User: The target is a GIY-YIG domain-containing protein, possibly just one domain of it, and the binder is a nanobody.

Target: MPTKTVKFKKENIDTLPNNKPIVYKIFNKNEENIYTGHSKKGQGQDRIKDHLPGGQDPVPAGVKVRIEQKQSVAEAQKSESTIIKRSQPKHNKIGK

Starting nanobody: EVQLVESGGGLVQAGGSLRLSCVASGITIANSLNAWYRQPPGNERDWVATIDGSKTQYADSVKGRFTVSRDNAKNTLYLQMNSLEPEDTATYYCWDRKHKIWGQGTLVTVSS

Backbone model:
Amino acid sequence: MPTKTVKFKKENIDTLPNNKPIVYKIFNKNEENIYTGHSKKGQGQDRIKDHLPGGQDPVPAGVKVRIEQKQSVAEAQKSESTIIKRSQPKHNKIGK
Amino acid sequence: EVQLVESGGGLVQAGGSLRLSCVASGITIANSLNAWYRQPPGNERDWVATIDGSKTQYADSVKGRFTVSRDNAKNTLYLQMNSLEPEDTATYYCWDRKHKIWGQGTLVTVSS
Repeated sequence: MPTKTVKFKKENIDTLPNNKPIVYKIFNKNEENIYTGHSKKGQGQDRIKDHLPGGQDPVPAGVKVRIEQKQSVAEAQKSESTIIKRSQPKHNKIGK
Repeated sequence: EVQLVESGGGLVQAGGSLRLSCVASGITIANSLNAWYRQPPGNERDWVATIDGSKTQYADSVKGRFTVSRDNAKNTLYLQMNSLEPEDTATYYCWDRKHKIWGQGTLVTVSS
């Protein structure tokens, strides 16, 4: 369904819809997907903010984030797993 | 105790150089992604540089002036900062991805 892309900044993340589960991608300046994650309903903004430089789990070199809302957490998790398997984002491989 | 401790900050004239160190204790930083961030006074923290094995990456604002490196035997991350500008004034933090820990920061002030 529809995706939304914003700059990877607090004020822009605060504009993202938060009423459904999501899968999300963080991109670098070269349009490469460097991190993929998911969240349940109501937690998407906070999960993405954790990846900002001052957050608990920062993603270096991120410049924008794209989300896609899903009907369920299970669909978001499946989409996340598929994307990670296919594109192997740089920051999803750390700590394996 | 597990920690990262930055050092080497201070006051330097524009055009000068500094080398920051980040010494890890209680963990090994080899085989992890390490990064430098900086927080200018009154502003948000920004990414500066990343080292992951032999691969390095830099923010556009520091490319060609800053070099990140790591000495695994000393368990230490470095940031060599050359051609410093007043805009480089910030508290610099090191970060270890694998263990998800931050250092306490070291202040760099670049005077005109």

Where is the site?

Model: It spans the target's Pro53 to Ala61 loop, helical residues including Lys90, His91 and Ile94, and nearby Tyr35 and Lys29. Numbering is sequential along each chain, without an antibody scheme. All structures and effects come from comparing computer predictions, and none is measured.

User: What does mutating the nanobody's Thr50 to Phe in CDR2 do?

Model: It is predicted to strengthen binding. Threonine only grazes the target's Pro60, whereas the larger ring rests against Pro60 and Lys90, probably burying more surface. The binder's Asp52 also gains a salt bridge to that lysine. This becomes the working design.

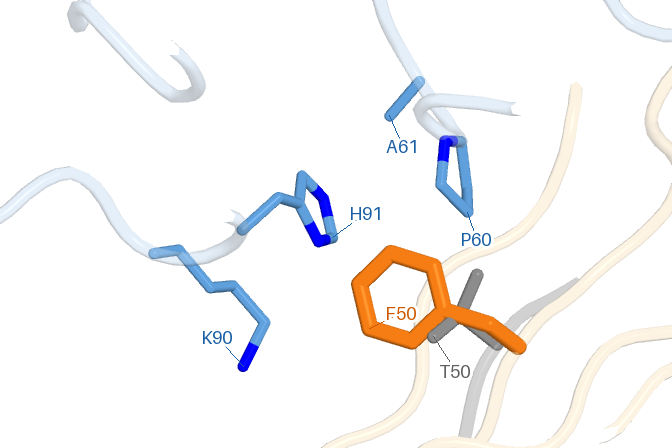
Thr50 to Phe, with the old side chain gray, the new one orange and target residues Pro60, Ala61, Lys90 and His91 blue. Here and below, any dashes link polar atoms that lie close in one sampled model; the discussion ignores those that don't recur across predictions.

User: And Phe50 to Trp with Lys100 to Glu?

Model: This mutant is far inferior by the score and is dropped. No reliable pose emerges. Tryptophan may crowd the target's Pro60, or glutamate may repel its Asp57, but the two effects cannot be separated.

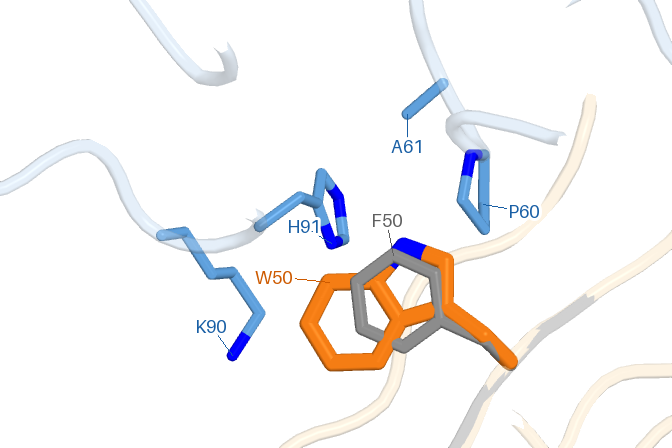
Phe50 to Trp, overlaid on the earlier pose, beside target Pro60, Lys90 and His91.

User: What about Asp52 to Glu?

Model: Predicted binding is essentially unchanged. Both acids form a salt bridge with the target's Lys90, so the extra length seems to add little. Asp52 stays.

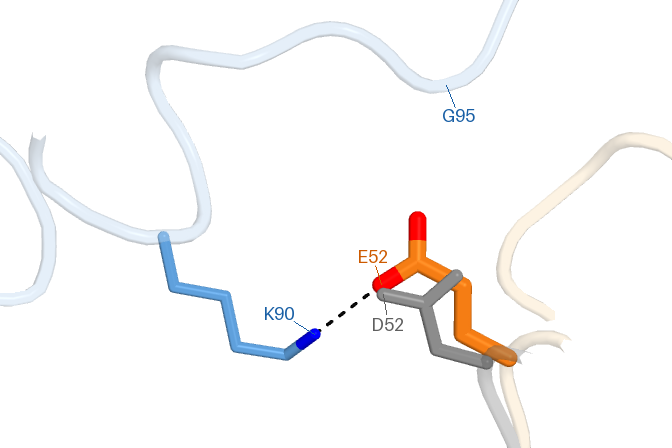
Asp52 to Glu near target Lys90 and Gly95.

User: How about Asp52 to Ile with Arg97 to Trp?

Model: The pair is predicted to bind more tightly and becomes the working design. Isoleucine trades the salt bridge for nonpolar contact with the target's Ile94. In CDR3, arginine hydrogen-bonds to the backbone of the target's Pro58 and His91. Tryptophan keeps the His91 bond and lies against Tyr35, Val59, Pro60, His91 and Ile94. That broad fit may suit this largely nonpolar patch, though this mutant alone cannot assign credit.

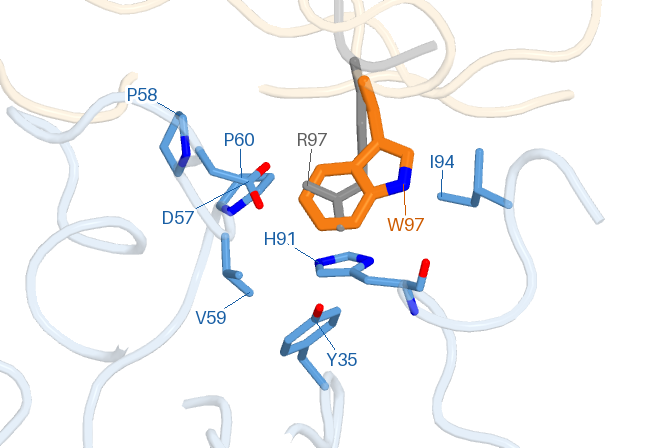
Arg97 to Trp among target Tyr35, Val59, Pro60, His91 and Ile94.

User: What if Trp97 goes to Leu?

Model: Affinity is expected to fall, so tryptophan stays. Leucine still touches the target's His91 and Ile94 but misses Tyr35, Val59 and Pro60, and its side chain cannot donate a hydrogen bond. Being hydrophobic is apparently not enough.

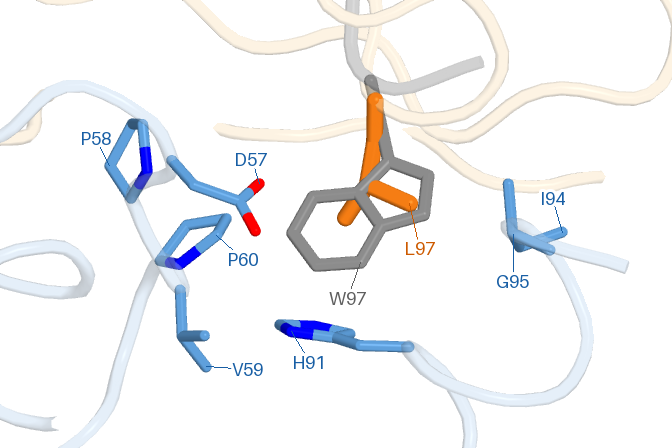
Trp97 to Leu near target Val59, Pro60, His91 and Ile94.

User: And Leu33 to Asn with Tyr58 to Leu?

Model: Together they are predicted to weaken binding greatly, and are discarded. The complex has no dependable pose. Leu33 in CDR1 sits against the target's Pro60, His91 and Ile94, while Tyr58 only brushes its Lys29. A polar amide in place of that leucine is a plausible cause, though not an isolated one.

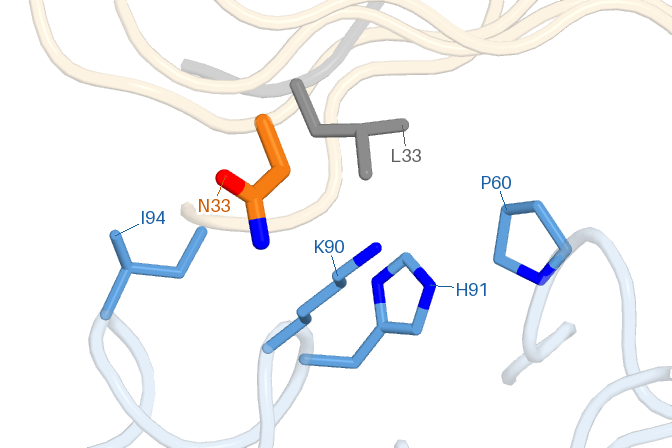
Leu33 to Asn near target Pro60, His91 and Ile94.

User: What does Ile52 to Lys do?

Model: The mutant is about level by the score, and Ile52 remains. Lysine keeps contact with the target's Ile94 and adds a hydrogen bond to its Lys90 backbone, while the binder's Arg45 loses its hydrogen bonds to the target loop. Position 52 appears tolerant.

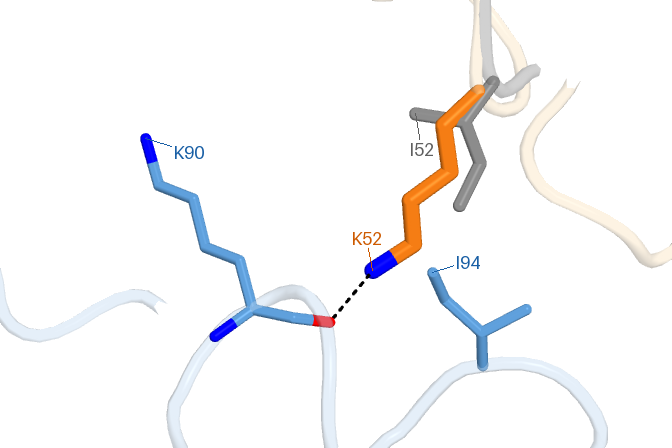
Ile52 to Lys beside target Lys90 and Ile94.

User: How does Trp97 to Phe fare?

Model: It is predicted to bind more weakly and is set aside. The smaller ring reaches the target's Tyr35, His91 and Ile94 but loses Val59 and Pro60. It also lacks the indole NH that can bond to the His91 backbone.

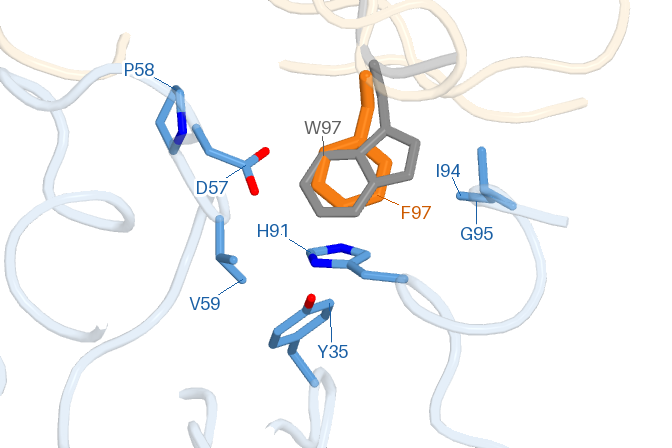
Trp97 to Phe among target Tyr35, Val59, His91 and Ile94.

User: And Lys98 to Arg?

Model: This is expected to reduce affinity, so Lys98 stays. Lysine has no stable partner on the target, while arginine gains a hydrogen bond to the target's Ile94 backbone. The contacts don't explain the loss.

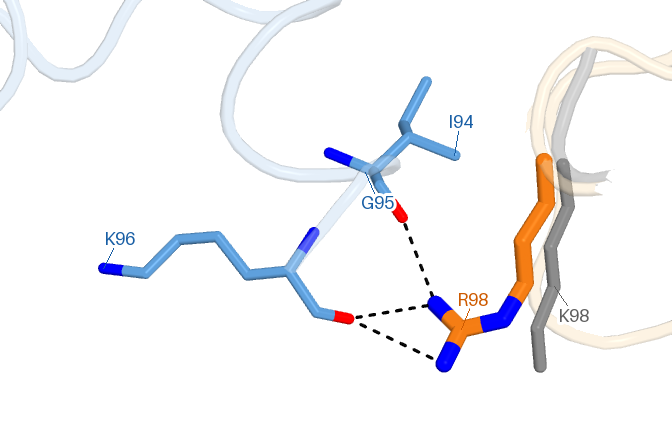
Lys98 to Arg near target Ile94, Gly95 and Lys96.

User: What about Trp97 to Val?

Model: Predicted binding is much weaker, and the mutation is not kept. Valine touches only the target's Ile94 and Gly95, and the binder's Leu33 loses contact with target Pro60 and Ile94. Such a short side chain probably leaves the patch underfilled.

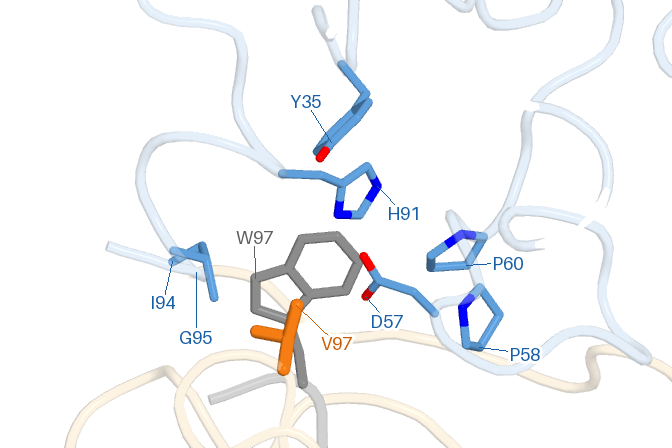
Trp97 to Val near target Tyr35, His91, Ile94 and Gly95.

User: How about Leu33 to Tyr with Trp95 to Ala?

Model: By the score this is far inferior, so neither carries forward. No trustworthy pose is found. Alanine removes the ring that rests on the target's Pro58, and tyrosine may be too bulky between its Pro60, His91 and Ile94. Either could be responsible.

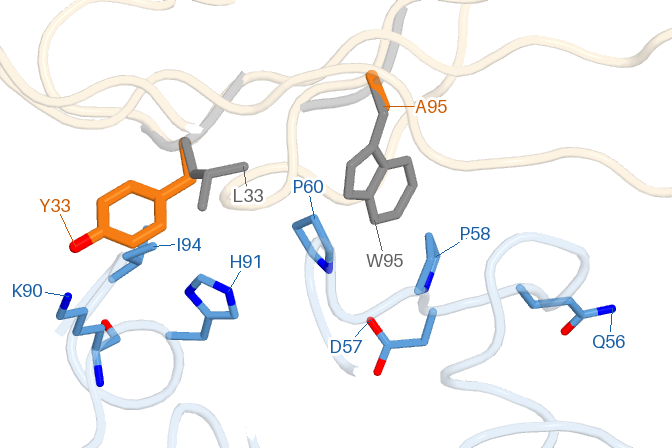
Leu33 to Tyr and Trp95 to Ala, overlaid on the earlier pose, near target Pro58, Pro60, His91 and Ile94.

User: And Phe50 to Thr with Tyr58 to Ala?

Model: This mutant is superior by the score and becomes the working design. The restored threonine keeps the target's Pro60 but gives up His91, and the backbone of Ala58 hydrogen-bonds to the target's Lys29. The binder's Ala35 and Tyr37 now reach target Pro60, and its Trp95 bonds to the target's Pro58 backbone. Smaller side chains may let the surfaces settle differently. Phenylalanine's earlier benefit may depend on its neighbours, or Ala58 may outweigh its loss.

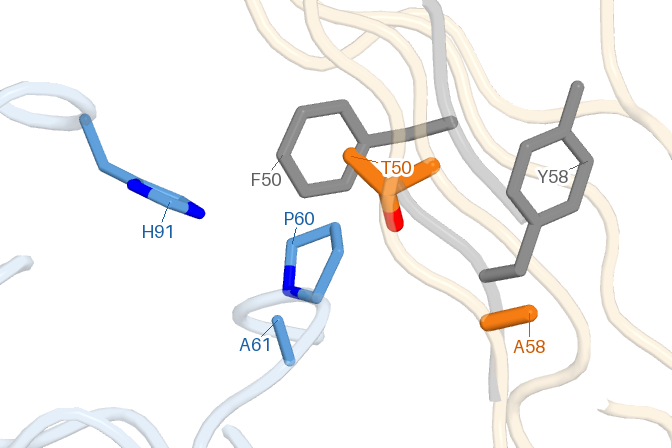
Phe50 to Thr and Tyr58 to Ala, with target Pro60, Ala61 and His91.

User: What about Trp97 to Val with Lys98 to Ser?

Model: They are predicted to weaken binding and are left out. Valine touches only the target's Pro60, giving up Tyr35, Pro58, Val59, His91 and Ile94. Serine picks up target Ile94, but the binder's Ala58 loses its hydrogen bond. The outcome fits valine's earlier showing, though serine's share is unknown.

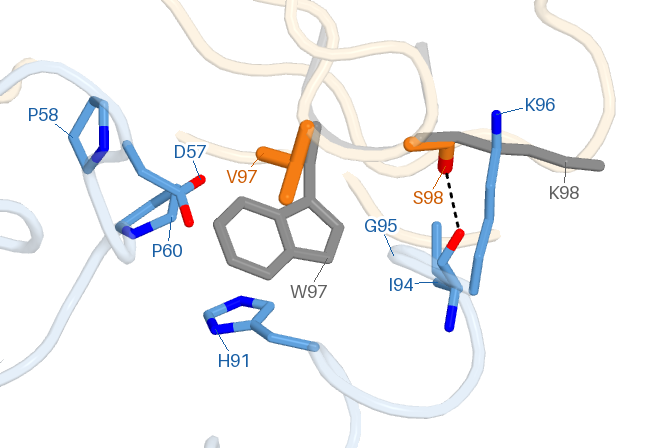
Trp97 to Val and Lys98 to Ser near target Pro60, His91 and Ile94.

User: And Trp97 to Phe in this working design?

Model: It is again expected to reduce affinity, so Trp97 stays. Phenylalanine keeps the target's Tyr35, His91 and Ile94 and adds Gly95, but loses Pro58, Val59 and the His91 hydrogen bond. It seems too small to span helix and loop.

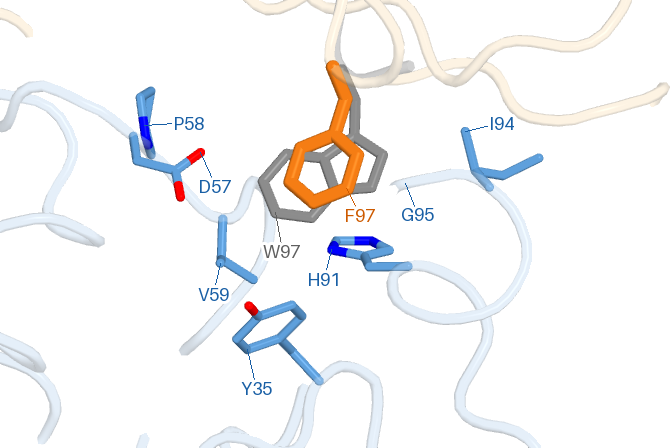
Trp97 to Phe among target Tyr35, Pro58, Val59 and His91.

User: How about Ile52 to Leu with Trp97 to Arg?

Model: The mutant is predicted to bind far more weakly and is dropped. Its pose is too uncertain to read. Ile52 only skims the target, so losing tryptophan's broad contact is the likelier cause, although earlier designs do hold a pose with Arg97.

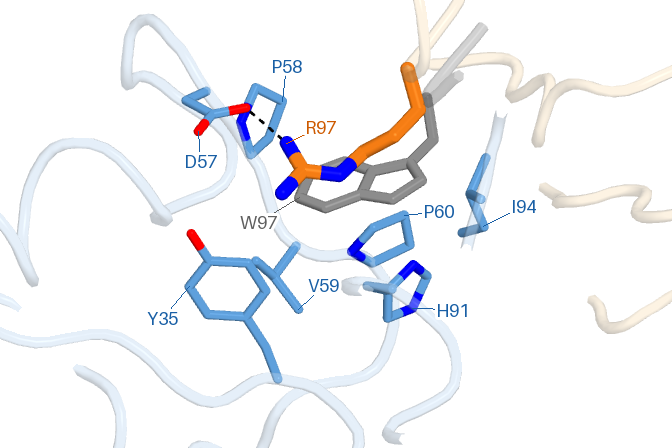
Trp97 to Arg near target Tyr35, Pro58, Val59 and His91.

User: And Ser32 to Leu with Asn34 to Leu?

Model: These mutations are expected to enhance affinity and are kept. Ser32 only grazes the target's Ile94, and neither Asn34 nor either leucine touches the target consistently. The binder's Trp97 swaps target Ile94 for Asp57. The contacts don't explain the gain, though CDR1 may be better supported.

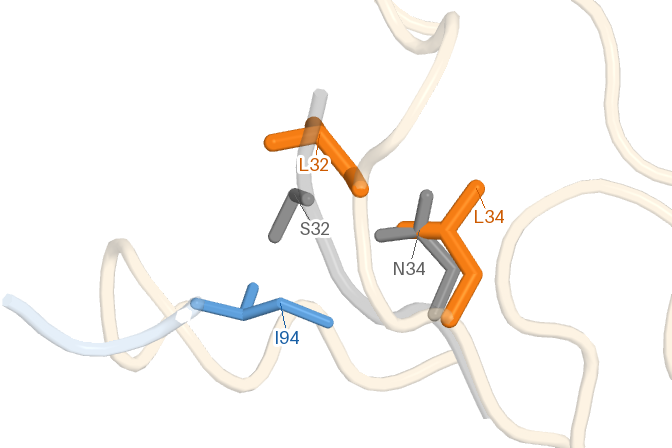
Ser32 to Leu and Asn34 to Leu, with target Ile94.

User: Which design is best overall?

Model: That last mutant, which is far superior to the start by the score and has a confidently predicted interface. It carries Leu32, Leu34, Ile52, Ala58 and Trp97, with Thr50 restored.

Final nanobody: EVQLVESGGGLVQAGGSLRLSCVASGITIANLLLAWYRQPPGNERDWVATIIGSKTQAADSVKGRFTVSRDNAKNTLYLQMNSLEPEDTATYYCWDWKHKIWGQGTLVTVSS

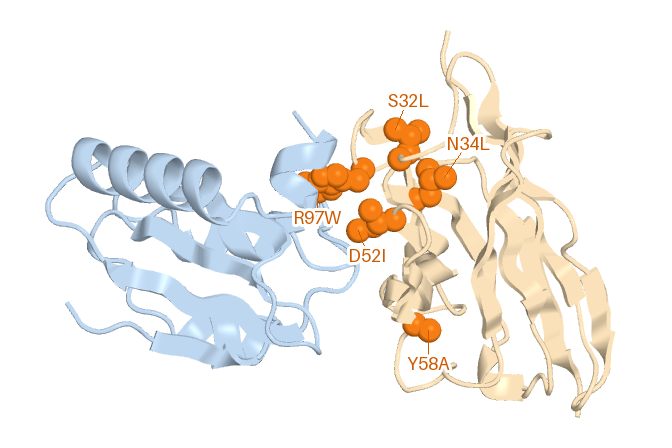
The final complex, with the target pale blue, the binder pale orange and side chains that differ from the start as orange spheres.

User: What does this target want from a binder?

Model: The predictions most clearly favor tryptophan at binder position 97, spanning the target's Tyr35, loop and His91 while hydrogen-bonding to the backbone. Around it, they favor nonpolar cover for the target's prolines: Leu33, Tyr37 and Trp47 on Pro60, and Trp95 and Trp102 on Pro58. At the edges, the binder's Arg45 bonds to the loop backbone, its Asp60 pairs with target Lys29, and its Lys100 with target Asp57. Support for these surrounding positions comes from contacts or paired mutations only.

Small residues at binder positions 50 and 58 are favored together, as are leucines at 32 and 34, while 52 tolerates varied side chains. The predictions argue against smaller residues at 97, arginine at 98, and the paired mutations that disturb Leu33 and Trp95 or bring an acid near the target's Asp57.